Student: Which surface of the target, a DUF2237 domain-containing protein, does this nanobody cover?

The target sequence is: MNSHEKNVLNEKLETCSLQPLTGFNRNGDCRISAADRGRHGVCAQVTRAFLEFTRRRGNDLYTPDRLGGFPGLKPGDRWCLCEDRWQEAFDHGVAPPVIMAATHARVLDRIPLARIETHALATPTDG

The starting nanobody is: EVQLLESGGGEVQPGGSLRLSCAASGFALRSANTSWYRQAPGKQREWVSTILIRGTTDYAESVKGRFTISRDNAKNTLYLQMSSLRAEDTAVYYCAKQPKVSAGGPGPGISWGQGTLVTVKP

A model of the two together, with the target as the first chain:
Amino acid sequence: MNSHEKNVLNEKLETCSLQPLTGFNRNGDCRISAADRGRHGVCAQVTRAFLEFTRRRGNDLYTPDRLGGFPGLKPGDRWCLCEDRWQEAFDHGVAPPVIMAATHARVLDRIPLARIETHALATPTDG
Amino acid sequence: EVQLLESGGGEVQPGGSLRLSCAASGFALRSANTSWYRQAPGKQREWVSTILIRGTTDYAESVKGRFTISRDNAKNTLYLQMSSLRAEDTAVYYCAKQPKVSAGGPGPGISWGQGTLVTVKP
Repeated sequence: MNSHEKNVLNEKLETCSLQPLTGFNRNGDCRISAADRGRHGVCAQVTRAFLEFTRRRGNDLYTPDRLGGFPGLKPGDRWCLCEDRWQEAFDHGVAPPVIMAATHARVLDRIPLARIETHALATPTDG
Repeated sequence: EVQLLESGGGEVQPGGSLRLSCAASGFALRSANTSWYRQAPGKQREWVSTILIRGTTDYAESVKGRFTISRDNAKNTLYLQMSSLRAEDTAVYYCAKQPKVSAGGPGPGISWGQGTLVTVKP
């Protein structure tokens, strides 16, 4: 894990998911590299509503693609989302919860922190 | 149960102003992030503005500088002050309670009000 990468809280970027194995480079972290045109920096816990919505918008995250190394997602999985896909869902009221500690700081270049905070996955005591 | 009751819609000329109200019950506004959304005829619902629990506000680019979200925690009422209204602001406006988010699986979705119609006459 690269200890120099920062999350949206300006802390060490945490692992998003190893099962399913996520990240643009499939190493579990939501890093945004120069090759990552989609800027897959948002670590989200996907929901049925989000998966159905984004599929209708041309982003099918349900269907596995074994040759492409994509496992297919189910509700509850954590995944590094394209920031524009997260924003699209937010605009339509179906954005999934965000794991702030695993969401890359560079997401803030285009999405305000306050917006992301409305979907921050809370600890049990925030309930 | 959570209920959200919008009011204050009506007809207005371009350049005019309206103030929408949303009376909340079943939860305290101070305890939830709350939003306004709108839906124009034949279009999908779109986000307008959010006020967070701590009072921070956020706006869609199309309404920045013209709309102001606010709340009165004592009256448990959310507001949207709309000014410099344009024909494209014509829509049904919905008050919304953003869901609680937990690690324990899928939470409830957004809680919606019934909507109030705003018509900006050309």

Tutor: Mainly the target's helical stretches F90 to H92 and A114 to H119, with the loops that follow them. The nanobody's framework residues Y37, Q44 and W47 meet the first, while CDR1 and CDR2 meet the second and CDR3 reaches the loops. Numbering runs sequentially along each chain, not by an antibody scheme. All structures and binding outcomes here are computed predictions, not laboratory measurements.

Student: What does the nanobody mutant N33Y+T56I+Q98H+A103M do?

Tutor: It is expected to reduce affinity sharply, so the start remains our baseline, the best design so far. Binder N33 originally rests against target T118, while the other positions only graze the target. The mutant has no reliable placement, and no single swap can be blamed.

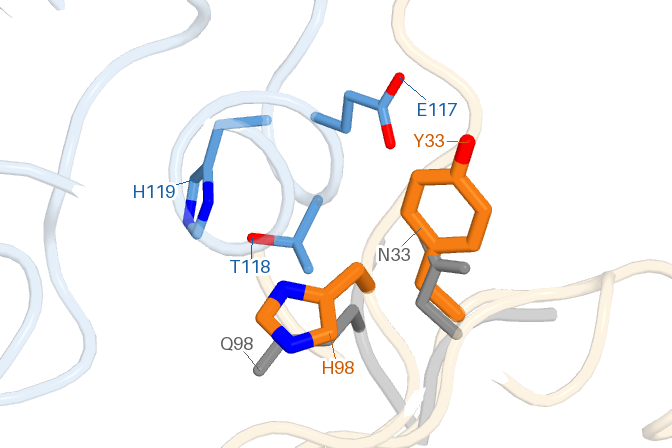
N33Y and Q98H are shown near target E117, T118 and H119, with old side chains gray, new ones orange and target residues blue. Here and below, any dashes link polar atoms that lie close in one sampled model; the discussion ignores those that don't recur across predictions.

Student: How about N33P+V101W+A103S+P106V?

Tutor: This is expected to enhance affinity and becomes the baseline. Binder V101 lies against target P97, A120 and L121. W101 keeps P97 and L121, trades A120 for H119, and forms a backbone-to-backbone hydrogen bond with target A122. Binder P33 still meets target T118, S103 makes only light contact, and V106 has no steady partner. The salt bridge from binder R54 to target E117 drops out. The broad indole plausibly suits this largely nonpolar patch, though the swaps aren't separated.

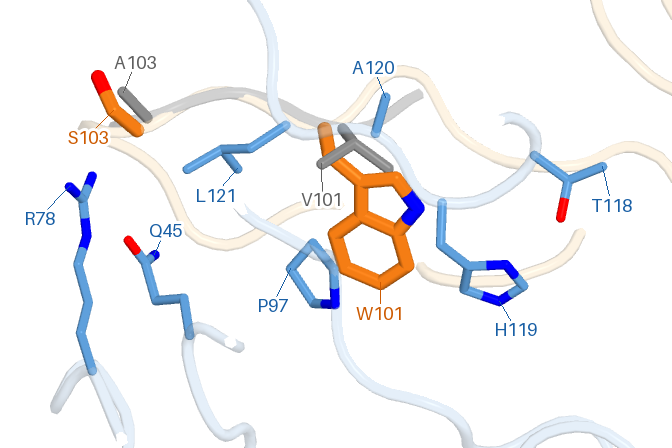
V101W and A103S appear with target Q45, R78, P97 and T118 to L121.

Student: And L29V+K100Q?

Tutor: The pair is predicted to be advantageous and is carried forward. Neither position touches the target steadily, before or after. The backbone of binder G104 gains a hydrogen bond to target Q45, so an indirect adjustment of CDR3 is possible, but the cause is unclear.

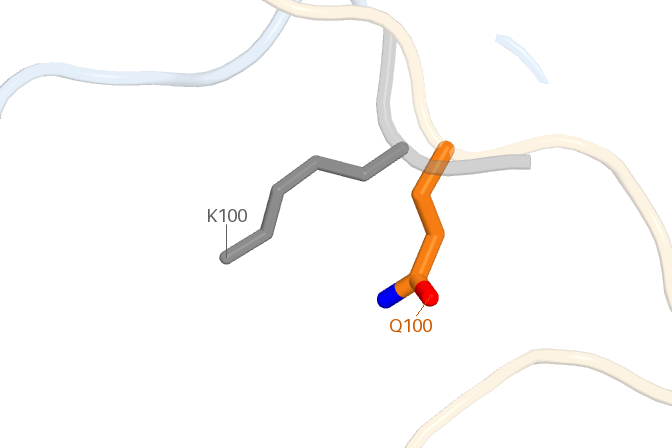
K100Q is shown with no target residue close enough to draw.

Student: What happens with D58E?

Tutor: Predicted affinity falls steeply, and D58 stays. In CDR2, this aspartate forms a salt bridge with target R115, whereas glutamate merely brushes target P112, A114 and R115. The charge is unchanged, which suggests that the extra methylene puts the carboxylate in an unsuitable place.

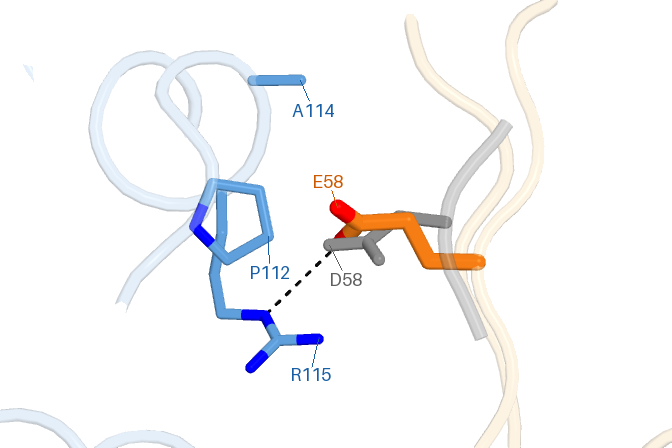
D58E is shown beside target P112, A114 and R115.

Student: What about I110T, in CDR3?

Tutor: It is predicted to be very damaging and is dropped. Binder I110 sits against target G93, and with threonine the complex cannot be modelled confidently. Glycine leaves its backbone open to a nonpolar neighbor, and a smaller, polar side chain probably covers it less well.

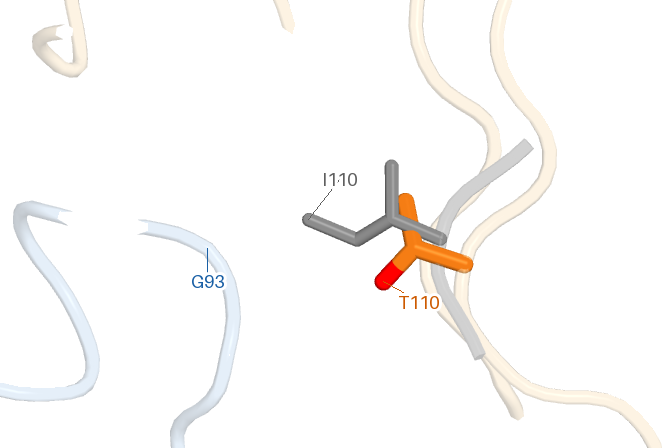
I110T is shown next to target G93.

Student: How does W101N fare?

Tutor: It is predicted to be tolerated, with no clear change, so the baseline keeps W101. Asparagine gives up the ring's contacts with target T47, P97, H119 and L121, and the backbone hydrogen bond moves from target A122 to A120. Binder L52 leaves target T118, but binder Q98, P99 and Q100 settle against target T118, H119 and E117, respectively. That rearrangement may compensate for the missing ring.

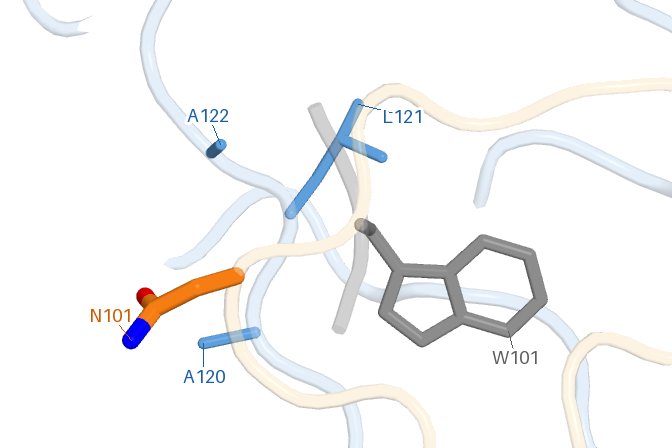
W101N appears near target A120, L121 and A122, with the old binder laid onto the new pose.

Student: What does D58Y do?

Tutor: It is expected to reduce affinity greatly, so D58 remains. Tyrosine cannot replace the salt bridge to target R115, and no dependable binding arrangement emerges. Taken with D58E, this suggests the site needs both negative charge and short reach.

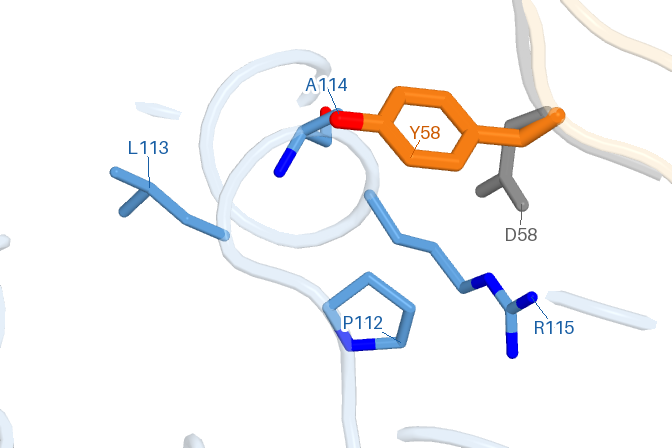
D58Y is laid onto the earlier design's pose beside target P112 to R115.

Student: And A28T+V29L+Q98I+W101I?

Tutor: The combination is predicted to be severely damaging and is set aside. In the baseline, CDR1 residues A28 and V29 make no lasting contact, Q98 skims target F90 and H119, and W101 covers the patch around target P97. The mutant's placement is uncertain, so its contacts can't identify a culprit.

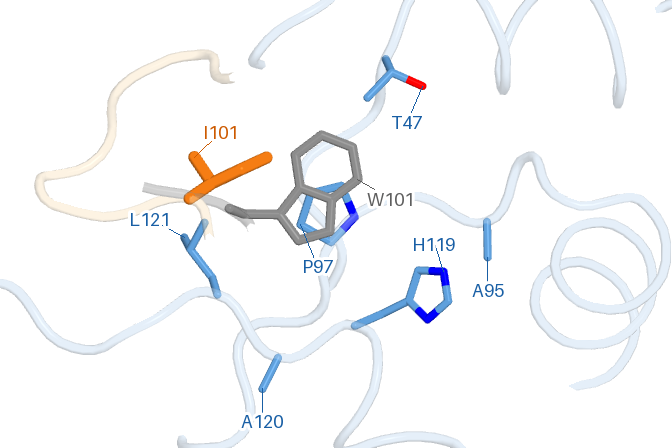
W101I is shown among target T47, A95, P97 and H119 to L121.

Student: What comes of P33T+R54F+S102E+S103P?

Tutor: A large loss of affinity is expected, and the baseline stands. There, binder P33 meets target T118, R54 again pairs with target E117, and both serines lightly touch target L121 and A122. Removing the positive charge or stiffening CDR3 with proline could hurt, but without a trustworthy model of the complex these are guesses.

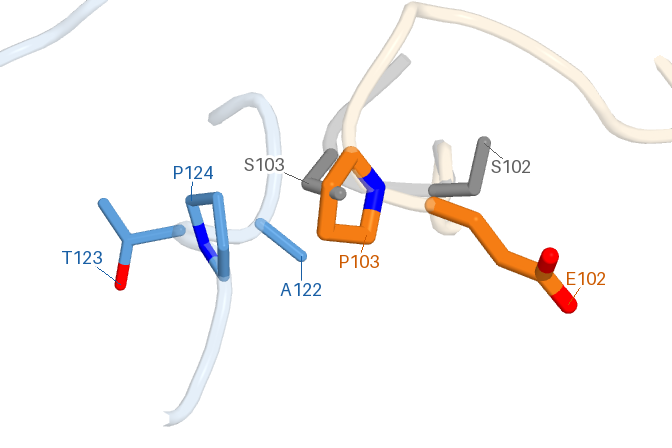
S103P and S102E appear near target A122, T123 and P124.

Student: What about Q98I alone?

Tutor: That is expected to enhance affinity, and it joins the baseline. Where glutamine only skims target F90 and H119, isoleucine rests against target T118, plausibly suiting the threonine's methyl group. Binder W101 gains a hydrogen bond to that threonine's backbone, while binder G104 loses its bond to target Q45. The earlier loss with A28T+V29L+Q98I+W101I therefore seems to come from the other swaps or from the combination.

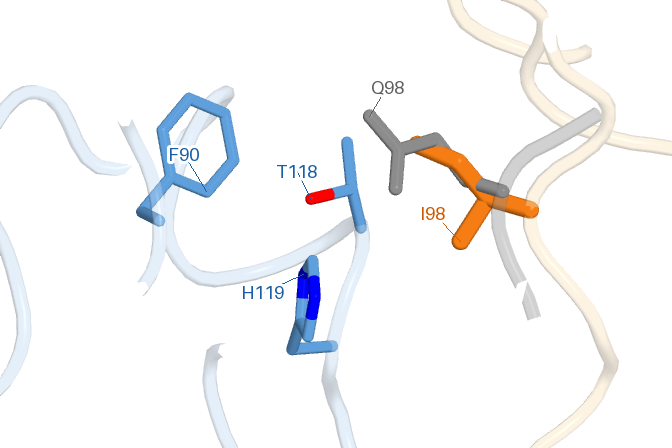
Q98I is shown with target F90, T118 and H119.

Student: How does W101Q compare?

Tutor: It is predicted to be strongly damaging, so tryptophan stays. Glutamine retains the contacts with target P97, H119, A120 and L121 and the backbone bond to A122. However, the hydrogen bond to the target T118 backbone disappears, and binder W112 comes away from target G93. Since asparagine is tolerated on the earlier baseline, size alone isn't the explanation. Perhaps the loop can no longer rearrange to compensate once I98 is present.

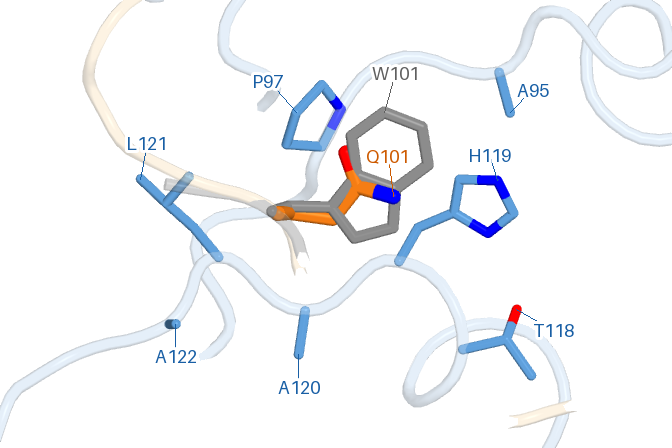
W101Q appears among target A95, P97 and T118 to A122.

Student: And S102I?

Tutor: Expected affinity is about the same, and the baseline keeps serine. Either residue only grazes target Q45 and L121, with isoleucine also brushing A122. Binder S103 gains a backbone-to-backbone hydrogen bond with target A122, without evident benefit.

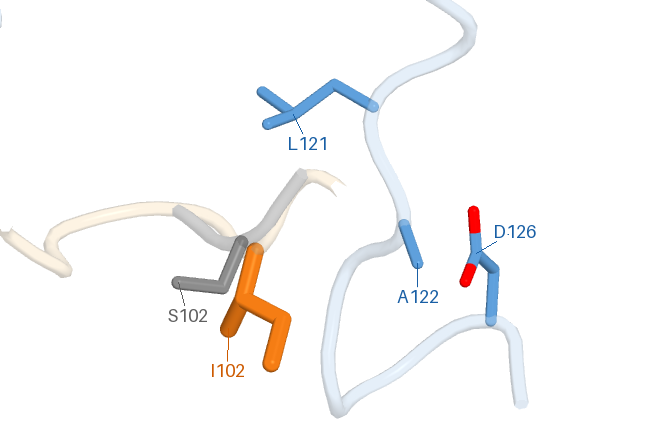
S102I is shown near target L121, A122 and D126.

Student: What is the effect of T56S+S103F?

Tutor: The pair is expected to reduce affinity substantially and isn't kept. Binder position 56 loses its faint contact with target A114, and position 103 moves from target L121 to R78 and P124. Binder G104 regains its bond to target Q45, but binder R54 loses its salt bridge to E117, and W101 its hydrogen bond to T118. The phenyl ring may find new partners at the expense of existing ones, though T56S could contribute.

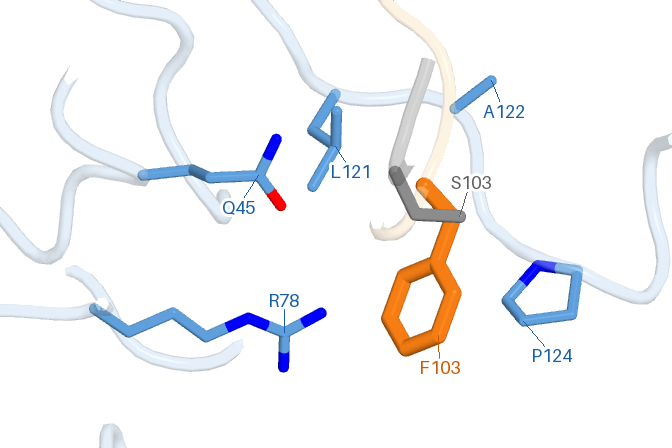
S103F appears with target Q45, R78, L121, A122 and P124.

Student: How about D58W+Y59E+S102L+S103Y?

Tutor: This mutant is predicted to be highly damaging and is discarded. It replaces the aspartate paired with target R115, the tyrosine that brushes that arginine, and the serines beside target L121. No convincing complex results. Losing D58 fits the other outcomes at that position, but isn't isolated here.

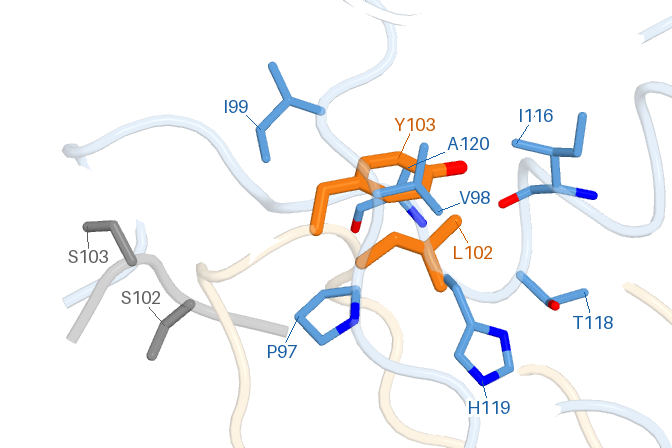
S103Y and S102L are laid onto the earlier design's pose, with target P97 to I99, I116 and T118 to A120.

Student: What does I98V+G105A do?

Tutor: Modelled affinity drops sharply, leaving the baseline unchanged. Binder I98 sits against target T118, whereas the shorter valine only just reaches T118 and H119. Binder A105 picks up a faint contact with target Q45 that glycine lacks. Looser packing, reduced loop flexibility or both could be responsible.

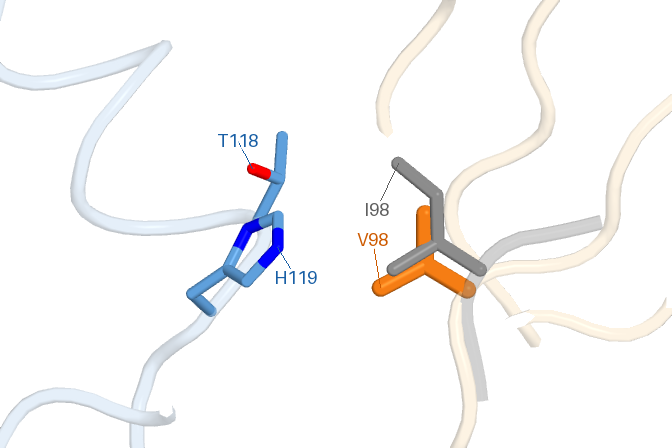
I98V is shown beside target T118 and H119.

Student: And Q100D+W101T?

Tutor: These swaps are predicted to be very damaging, and neither is adopted. Binder Q100 only grazes target A122, but W101 engages target P97 and the stretch from T118 to A122. Threonine may be unable to stand in for it, or the added charge may disturb the loop. The mutant's position on the target is too uncertain to tell.

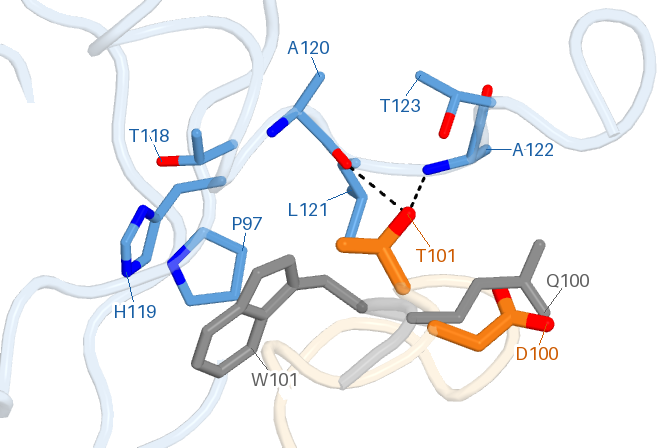
W101T and Q100D appear with target P97 and T118 to T123.

Student: What happens with T56V?

Tutor: It is predicted to be tolerated but brings no clear gain, so T56 stays. These similarly shaped side chains both brush target A114, suggesting that the hydroxyl matters little here.

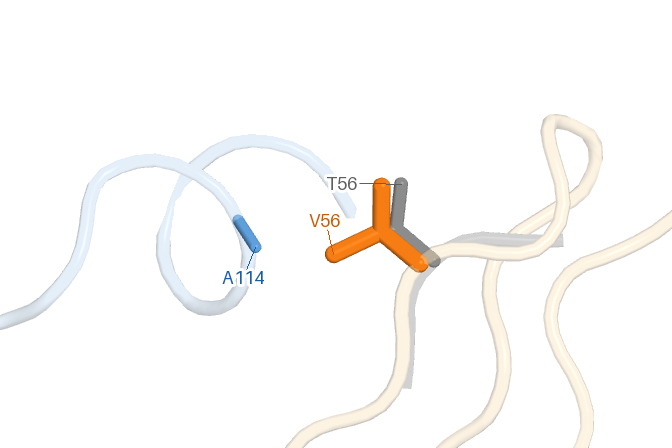
T56V is shown next to target A114.

Student: Which design comes out best overall?

Tutor: The one carrying L29V+N33P+Q98I+K100Q+V101W+A103S+P106V. It is expected to have much higher affinity than the start, and its interface is modelled with confidence.

Its sequence is: EVQLLESGGGEVQPGGSLRLSCAASGFAVRSAPTSWYRQAPGKQREWVSTILIRGTTDYAESVKGRFTISRDNAKNTLYLQMSSLRAEDTAVYYCAKIPQWSSGGVGPGISWGQGTLVTVKP

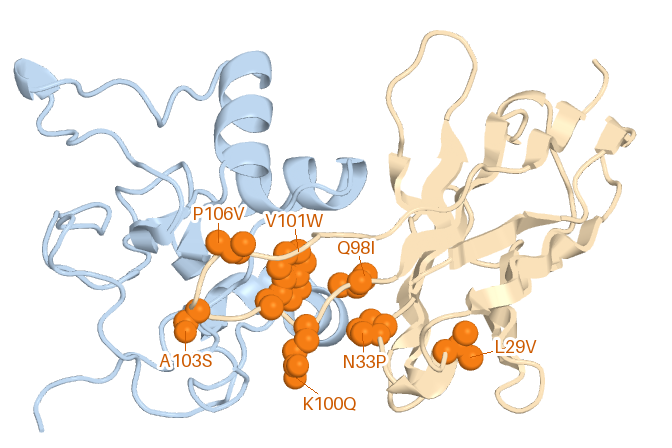
The whole final complex shows the target in pale blue and the binder in pale orange, with side chains that differ from the start as orange spheres.

Student: So what does this target want from a binder?

Tutor: The predictions favor matched charges beside close nonpolar packing. In CDR2, that means a short acid, D58, facing target R115. Binder R54 pairs with target E117, although one improved mutant lacks that bridge. Binder P33, L52 and I98 surround target T118, with the clearest evidence for isoleucine at 98. With I98 present, tryptophan is favored at 101, covering target P97 and H119 to L121 while hydrogen bonding to the target backbone.

Around target F90 to G93, the models favor nonpolar I110 over threonine. Framework Y37, Q44, W47 and W112 also carry that side through aromatic packing and hydrogen bonds, though no mutant tests them. Binder positions 56 and 102 offer some freedom, accepting valine and isoleucine, respectively.

The predictions argue against lengthening or neutralizing D58, and against glutamine at 101 alongside I98. More tentatively, because those swaps come in combinations, they also discourage shortening I98 or putting bulky residues at 103.